# Mutating a minibinder against ribosome-binding factor A

The target is ribosome-binding factor A from the Patescibacteria group.

Target sequence: MTQRQEKVTELLKSLAAQFLQNESNYTSLITVTSADVSKDLKRATIFITVYPTAGEESALNFVKRKRKDFKSFAKSKLKMKSVPFFDFEIDKGEKNRQRIDEISKESRS

Starting binder: SVDYERRFRELGMDQSERHAIRSFQNEVSARQFARLLLRRKGIPEADRPRLTRKLMAIAEAYRASGGSEEGFLEAARRVREVLAEVAEIRRRLQ

Predicted starting complex, target first:
């Protein structure tokens, strides 16, 4: 990853965390875990986890509806001529480990 | 940067512990984790301020450590103690 990609990645993680603070609700906590920014800086994916896991689908749908609002927020903060197209995805690495843990608990109950 | 997946695996942390630690990276998320945890576990209103203060203190200490390995291990230990207390309170109510 280039130095520019790395700097933009860290900025986007921070901005997404700030943005999502104001979008929290009573039923779930959404946490930004990582971001992946393309070399040409035209696309970025923000990865999240959701607590409790039962709220995951609803939370993901919610943040995907906020993609344009986040782009506007990021544009106002980054002072770039153009900002990436954003998407939100569940952190599959974190999700896979959580799923393995839940399967183990289910088999014991 | 911090490799949370390795640290979580090495300590065998469950989902509640992992979400707690990830929430500790800022004050707002830590407070929301505490609120959701205590409400979900049915903790009496009288106990919630005390337990919230414990979780917030752990989060602050963790951030002050810069997310160091030593800070992570201490936060994990303290989170486990709080979760055990929550479980005990819940057990007494049932």
């Amino acid at each position: 990853m280039t130095q520019r990609q790395e700097k933009v990645t860290e900025l986007l993680k921070s901005l997404a965390a700030q943005f999502l603070q104001n979008e929290s609700n009573y039923t779930s906590l959404i946490t930004v875990t990582s971001a992946d920014v393309s070399k040409d800086l035209k696309r970025a994916t923000i990865f999240i986890t959701v607590y409790p896991t039962a709220g995951e689908e609803s939370a993901l749908n919610f943040v995907k509806r906020k993609r344009k609002d986040f782009k506007s927020f990021a544009k106002s903060k980054l002072k770039m001529k153009s900002v990436p197209f954003f998407d939100f995805e569940i952190d599959k690495g974190e999700k896979n480990r959580q799923r393995i843990d839940e399967i183990s608990k289910e088999s014991r109950s | 940067s911090v490799d949370y997946e390795r640290r979580f695996r090495e300590l065998g942390m469950d989902q509640s512990e992992r979400h707690a630690i990830r929430s500790f990276q800022n004050e707002v998320s830590a407070r929301q984790f505490a609120r959701l945890l205590l409400r979900r576990k049915g903790i009496p209103e009288a106990d919630r301020p005390r337990l919230t203060r414990k979780l917030m203190a752990i989060a602050e200490a963790y951030r002050a450590s810069g997310g160091s390995e030593e800070g992570f291990l201490e936060a994990a230990r303290r989170v486990r103690e709080v979760l055990a207390e929550v479980a005990e309170i819940r057990r007494r109510l049932q």

All structures and binding effects described here are computed predictions, not laboratory measurements.

## H19L

Q: With the starting binder as the reference, what does H19L do?

A: It comes out far behind in the prediction. H19, on the binder's second helix, rests against target V50 and Y51 and hydrogen-bonds to the V50 backbone. The leucine mutant cannot be placed on the target with confidence. Leucine has neither a flat ring nor side-chain hydrogen-bonding atoms, and either loss might matter.

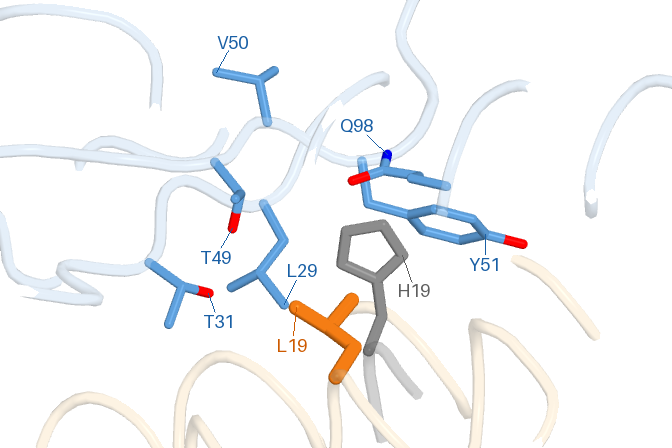
H19L near target T49, V50 and Y51, with the old side chain in gray, the new one in orange and target residues in blue. Throughout, dashed lines are the polar contacts of just the one model drawn; only those that persist from model to model count as bonds in the text.

## E5R

Q: What happens when E5R reverses a charge on the binder's first helix?

A: The mutation is predicted to boost binding. Binder E5 forms a salt bridge with target R97, but also sits near the negative charges of target D91 and E94. Arginine makes salt bridges with both acids, probably turning repulsion into attraction. Elsewhere, binder Q32 gains a hydrogen bond to the backbone of target N25. This mutant becomes the reference.

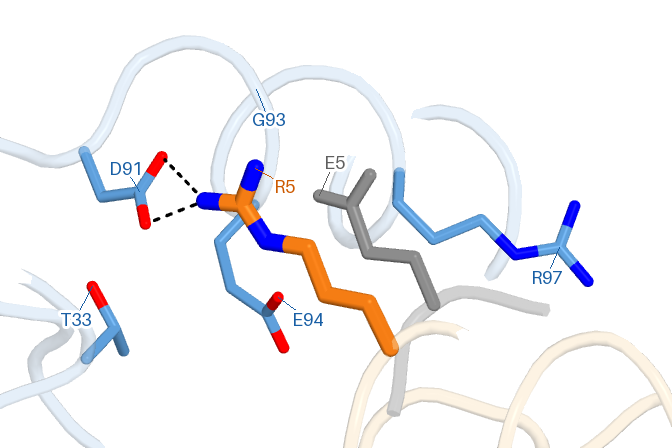
E5R among target D91, G93, E94 and R97.

## R22L

Q: How does R22L, on the second helix, compare?

A: It comes out behind in the prediction. Binder R22 lies against target T31 and T33 and forms a salt bridge with E94. Leucine still touches T33 and E94, but has no charge to pair. The binder shifts, and other links disappear, including the salt bridge from binder R5 to target E94 and the hydrogen bond from binder N26 to target Q21.

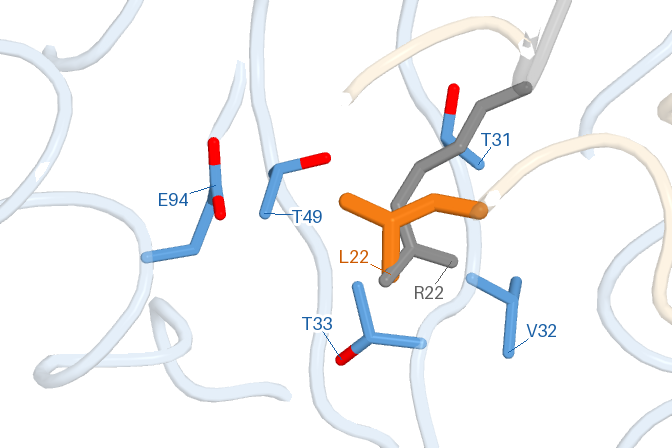
R22L beside target T31, T33 and E94.

## S1K

Q: What is the effect of S1K at the binder's N-terminus?

A: Predicted binding is essentially unchanged, so the reference keeps serine. S1 only grazes target E10 and K13. Lysine leans on E10 without forming a salt bridge, and that contact at the end of the chain seems to add little.

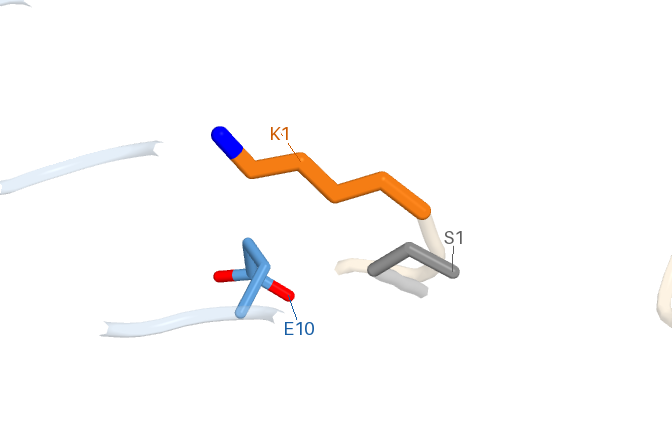
S1K next to target E10.

## H19Y

Q: What if H19Y puts a larger ring at position 19?

A: This is predicted to diminish binding sharply. In the current reference, binder H19 contacts target Y51 and hydrogen-bonds to target Q98. The mutant yields no reliable bound arrangement, which suggests that an aromatic ring alone is not enough here.

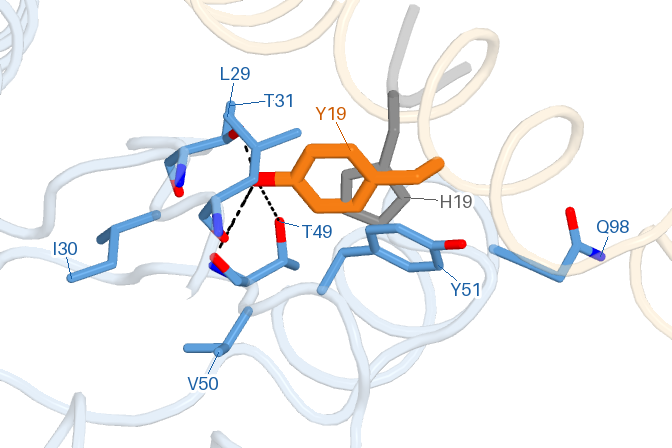
H19Y with target T49, V50, Y51 and Q98.

## R40E

Q: How does R40E, a charge reversal on the third helix, fare?

A: It comes out ahead in the prediction. Binder R40 rests on target P52, whereas glutamate only brushes Y51 and P52. Binder H19 gains contact with target T49, while binder R5 loses its salt bridge to target E94. These mixed changes do not clearly explain the gain. The reference now carries E5R+R40E.

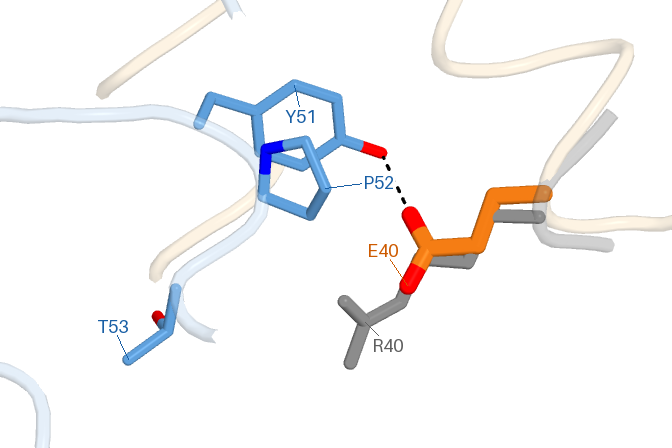
R40E near target Y51, P52 and T53.

## R5Y+F33D

Q: What do R5Y+F33D do together?

A: The pair falls far behind in the prediction. In the reference, binder R5 pairs with target D91, and binder F33 sits against target L29 and Y51. No trustworthy complex emerges for the mutant. Placing a charged aspartate against those largely nonpolar side chains could be costly, but its effect cannot be separated from the loss of arginine.

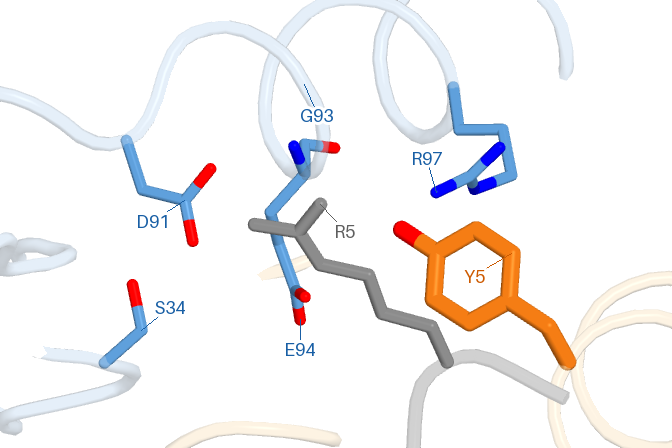
R5Y, with the mutant overlaid on the reference's pose, near target D91, E94 and R97.

## R5Y+S29Y

Q: And what about R5Y+S29Y?

A: This combination is predicted to diminish binding. Binder Y5 touches and hydrogen-bonds to target D91, replacing the salt bridge. Binder S29 scarcely reaches target L29, while the new tyrosine contacts target Q21 and L29 and hydrogen-bonds to the backbones of A17 and Q21. Binder Q32 loses its bond to target N25. The new contacts apparently fail to cover the losses, though neither mutation can be blamed alone.

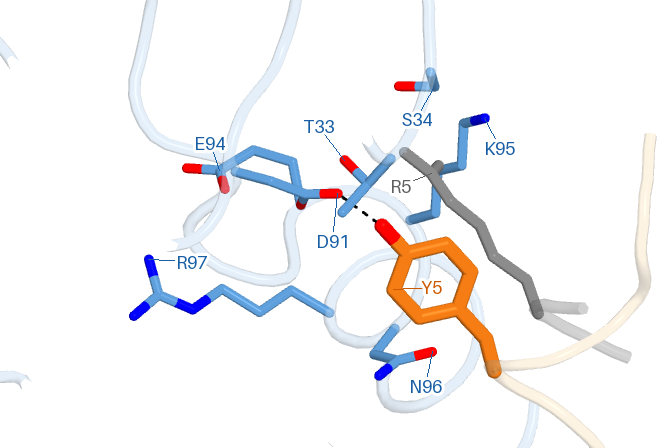
R5Y alongside target D91, E94 and R97.

## H19R

Q: How does H19R change the picture?

A: The prediction puts it far behind the reference. Binder H19 nestles against target T49, V50 and Y51, and with arginine the binder's placement becomes uncertain. A long, charged side chain may fit poorly where a compact ring lies against the target's strand.

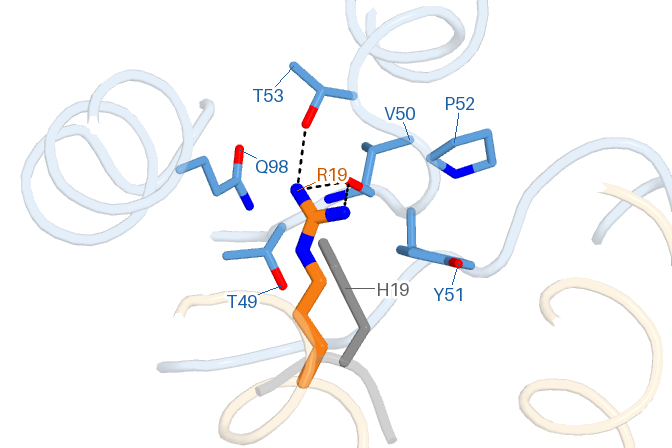
H19R beside target T49, V50, Y51 and Q98.

## R5D+Q15Y

Q: What comes of combining R5D+Q15Y?

A: The mutant comes out about level in the prediction, and neither mutation is kept. Binder D5 forms a salt bridge with target R97, in place of arginine's bridge to D91. Binder Y15 preserves glutamine's contacts with target T53 and Q98, adding contact with Y51 and a hydrogen bond to the T53 backbone. Both mutations could be neutral, or one could offset the other.

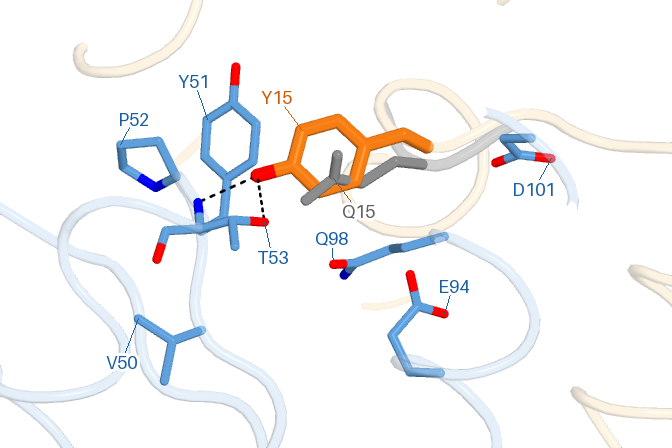
Q15Y among target Y51, T53 and Q98.

## Q15Y+F33I

Q: Where does Q15Y+F33I land?

A: It lands far behind in the prediction. The reference uses binder Q15 to contact target T53 and Q98, and F33 to contact target L29 and Y51. The mutant has no dependable bound structure. Since Q15Y is tolerated alongside R5D, suspicion falls on losing the F33 ring, although F33I is not tested alone.

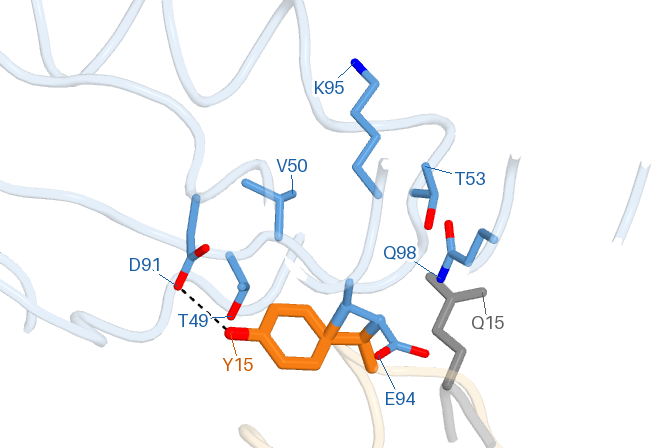
Q15Y near target V50, T53 and Q98.

## E40K

Q: What happens when E40K returns a positive charge to position 40?

A: A large drop in binding is predicted. Glutamate and lysine both merely skim target Y51 and P52, but elsewhere binder H19 loses contact with target V50, and binder V28 with target Q21. Glutamate now outranks both arginine and lysine, suggesting a charge preference that the direct contacts do not explain.

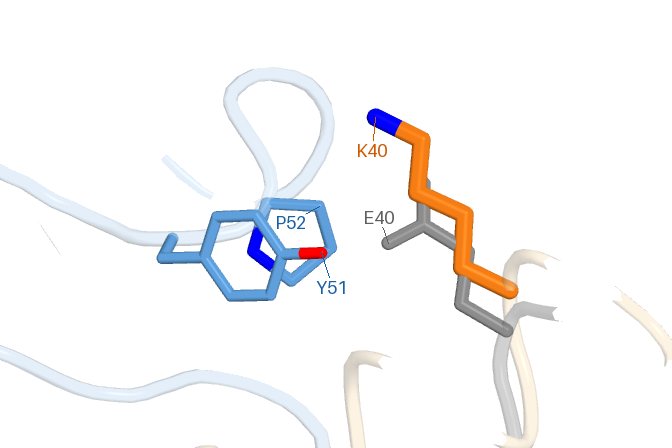
E40K next to target Y51 and P52.

## L36S

Q: What does the small, polar side chain of L36S do?

A: It is predicted to diminish binding greatly. Binder L36, on the third helix, spans target S28, L29 and Y51, while serine reaches only Y51. Binder Q32 also loses its contacts with target N25 and L29. Binder R5 regains its salt bridge to target E94, but the lost nonpolar packing probably matters more.

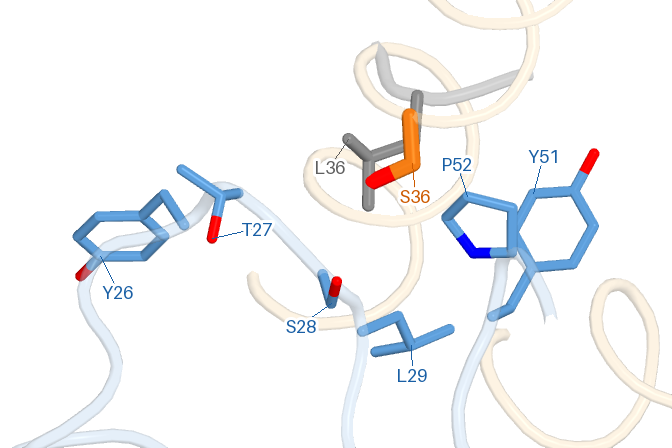
L36S with target S28, L29 and Y51.

## L36M

Q: How does L36M, which keeps the position hydrophobic, compare?

A: It too comes out far behind in the prediction. Methionine retains leucine's contacts with target S28 and Y51 but trades L29 for P52, and binder H19 loses touch with target V50. Serine and methionine both miss target L29, so a shape that reaches this residue may matter as well as hydrophobicity.

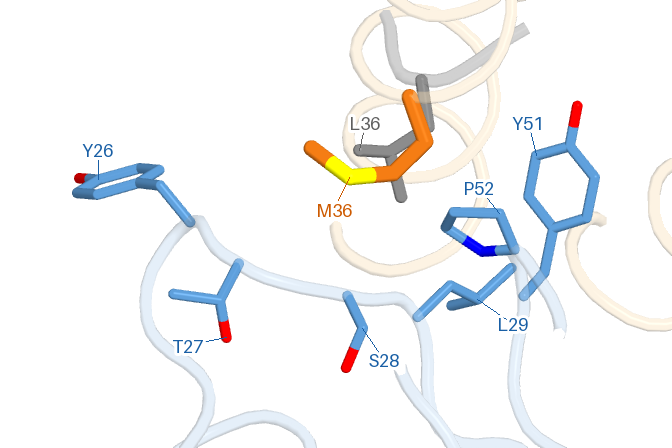
L36M with target S28, L29, Y51 and P52.

## R22A

Q: What follows from shortening a side chain with R22A?

A: Predicted binding falls steeply. Alanine cannot reproduce the reach of binder R22 across target T31 and T33, or its salt bridge to E94, and the mutant finds no convincing position on the target. Leucine's milder setback suggests that bulk helps here even without charge.

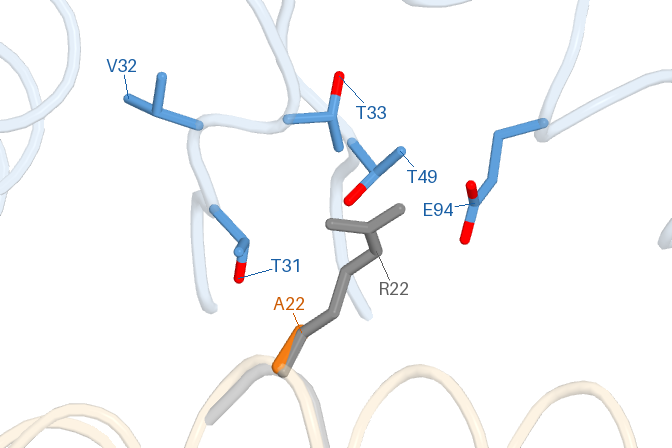
R22A, with the mutant overlaid on the reference's pose, near target T31, T33 and E94.

## H19Y on the E5R+R40E reference

Q: How does H19Y behave now that R40E is present?

A: Once again it trails far behind in the prediction. This time there is a bound structure to inspect: tyrosine keeps histidine's contacts with target T49, V50 and Y51, and adds a hydrogen bond to the V50 backbone. The contacts do not account for the result, a reminder that an extra hydrogen bond need not improve a design.

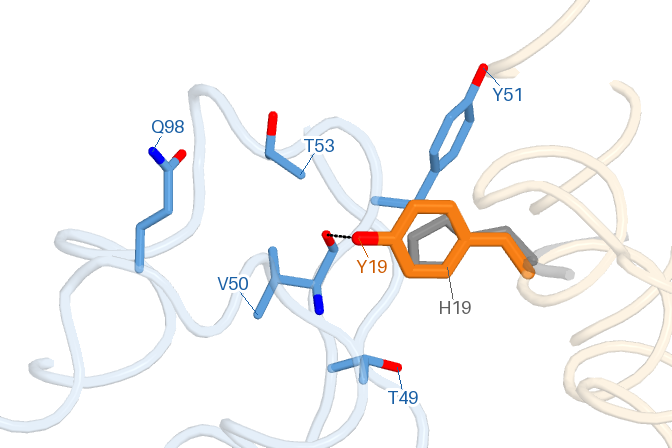
H19Y beside target T49, V50, Y51 and T53.

## R35W

Q: What is the effect of R35W on the third helix?

A: The mutation is predicted to diminish binding substantially. Binder R35 lies along target Y26 and hydrogen-bonds to its backbone, whereas tryptophan hardly meets it. Binder R22 also loses contact with target T31, and binder Q32 its bond to target N25. A flexible hydrogen-bond donor may suit this target loop better than a rigid, bulky ring.

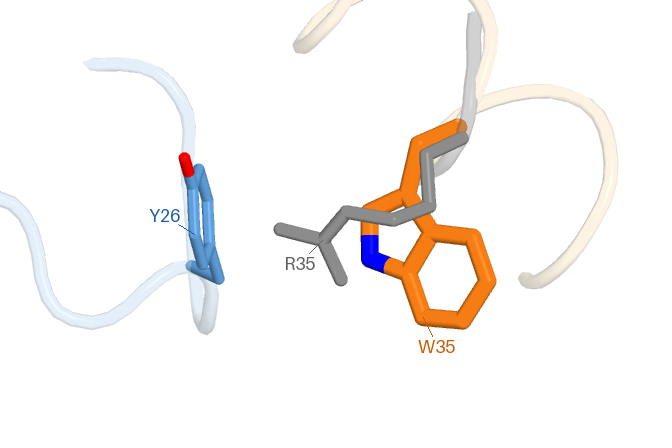
R35W beside target Y26, with the reference binder overlaid on the mutant's pose.

## S16E+V28Q

Q: How does the pair S16E+V28Q fare?

A: It comes out ahead in the prediction. Binder S16 has only glancing contact with target Y51, while the longer glutamate rests against it and forms a hydrogen bond. Binder Q28 keeps valine's contact with target Q21 and adds hydrogen bonds to its side chain and backbone. Both mutations plausibly help by bringing polar groups within reach of partners, but their shares are unknown. Both join the reference.

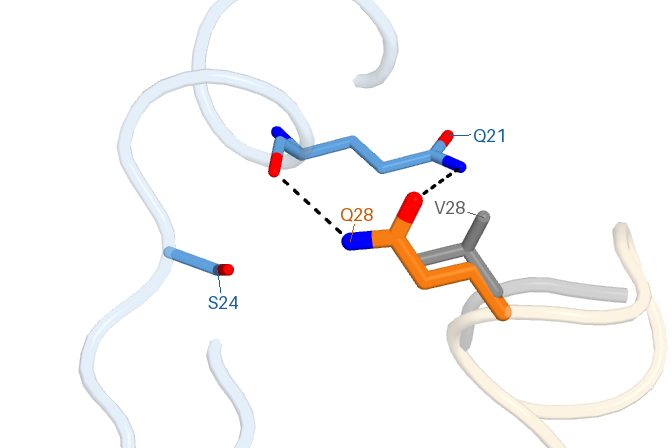
V28Q near target Q21 and S24.

## L36I

Q: What happens when L36I moves the branch point of the side chain?

A: The prediction shows no appreciable change, and leucine stays. In this reference, binder L36 contacts target T27, S28, L29 and Y51, and isoleucine keeps all but T27. Unlike serine and methionine it still reaches L29, supporting the idea that this contact matters.

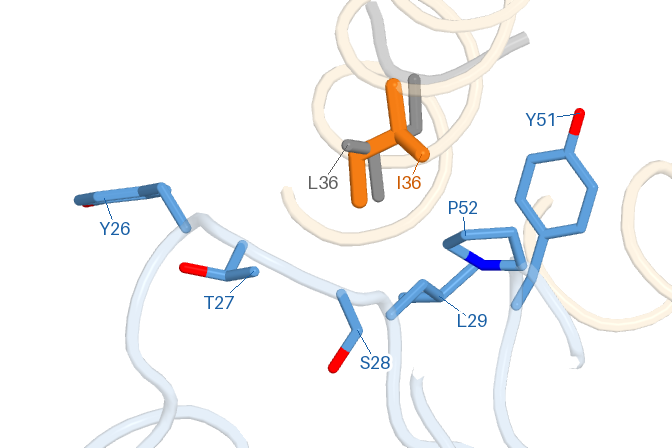
L36I among target T27, S28, L29 and Y51.

## What this target wants from a binder

The best design in the series carries E5R+S16E+V28Q+R40E. It comes out far ahead of the starting binder in the prediction, with a confidently modelled interface.

Final binder: SVDYRRRFRELGMDQEERHAIRSFQNEQSARQFARLLLREKGIPEADRPRLTRKLMAIAEAYRASGGSEEGFLEAARRVREVLAEVAEIRRRLQ

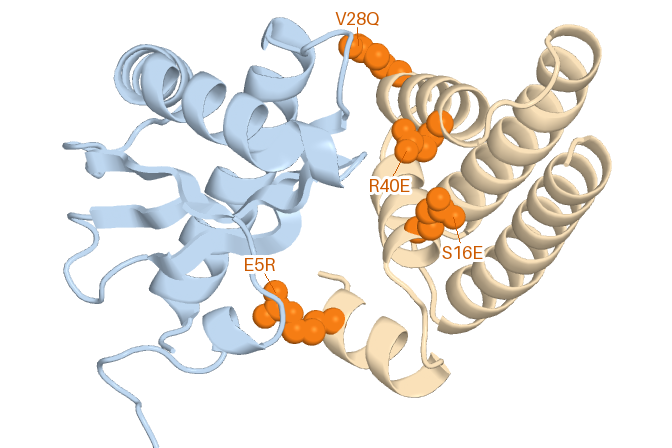
The whole final complex, with the target in pale blue, the binder in pale orange and the side chains changed by E5R+S16E+V28Q+R40E as orange spheres.

The predictions favor a closely fitted core around target L29 and the strand from T49 to Y51. On the binder, that means histidine at position 19 and a branched hydrophobic residue, leucine or isoleucine, at 36. Phenylalanine at 33 probably belongs to this core too, though the evidence comes only from double mutants.

Around the core, they favor long polar side chains. Binder arginines do well at 5, facing target D91 and E94, at 22, across target T31 and T33, and at 35, along target Y26. Binder E16 and Q28, tested together, supply hydrogen bonds to target Y51 and Q21. Glutamate is preferred at binder position 40, for reasons the contacts leave open.

The predictions argue against leucine, tyrosine or arginine at binder position 19, shorter nonpolar residues at 22, tryptophan at 35, serine or methionine at 36, and positive charge at 40. Overall, they favor preserving the shape of the core while adjusting the charges and hydrogen bonds around it.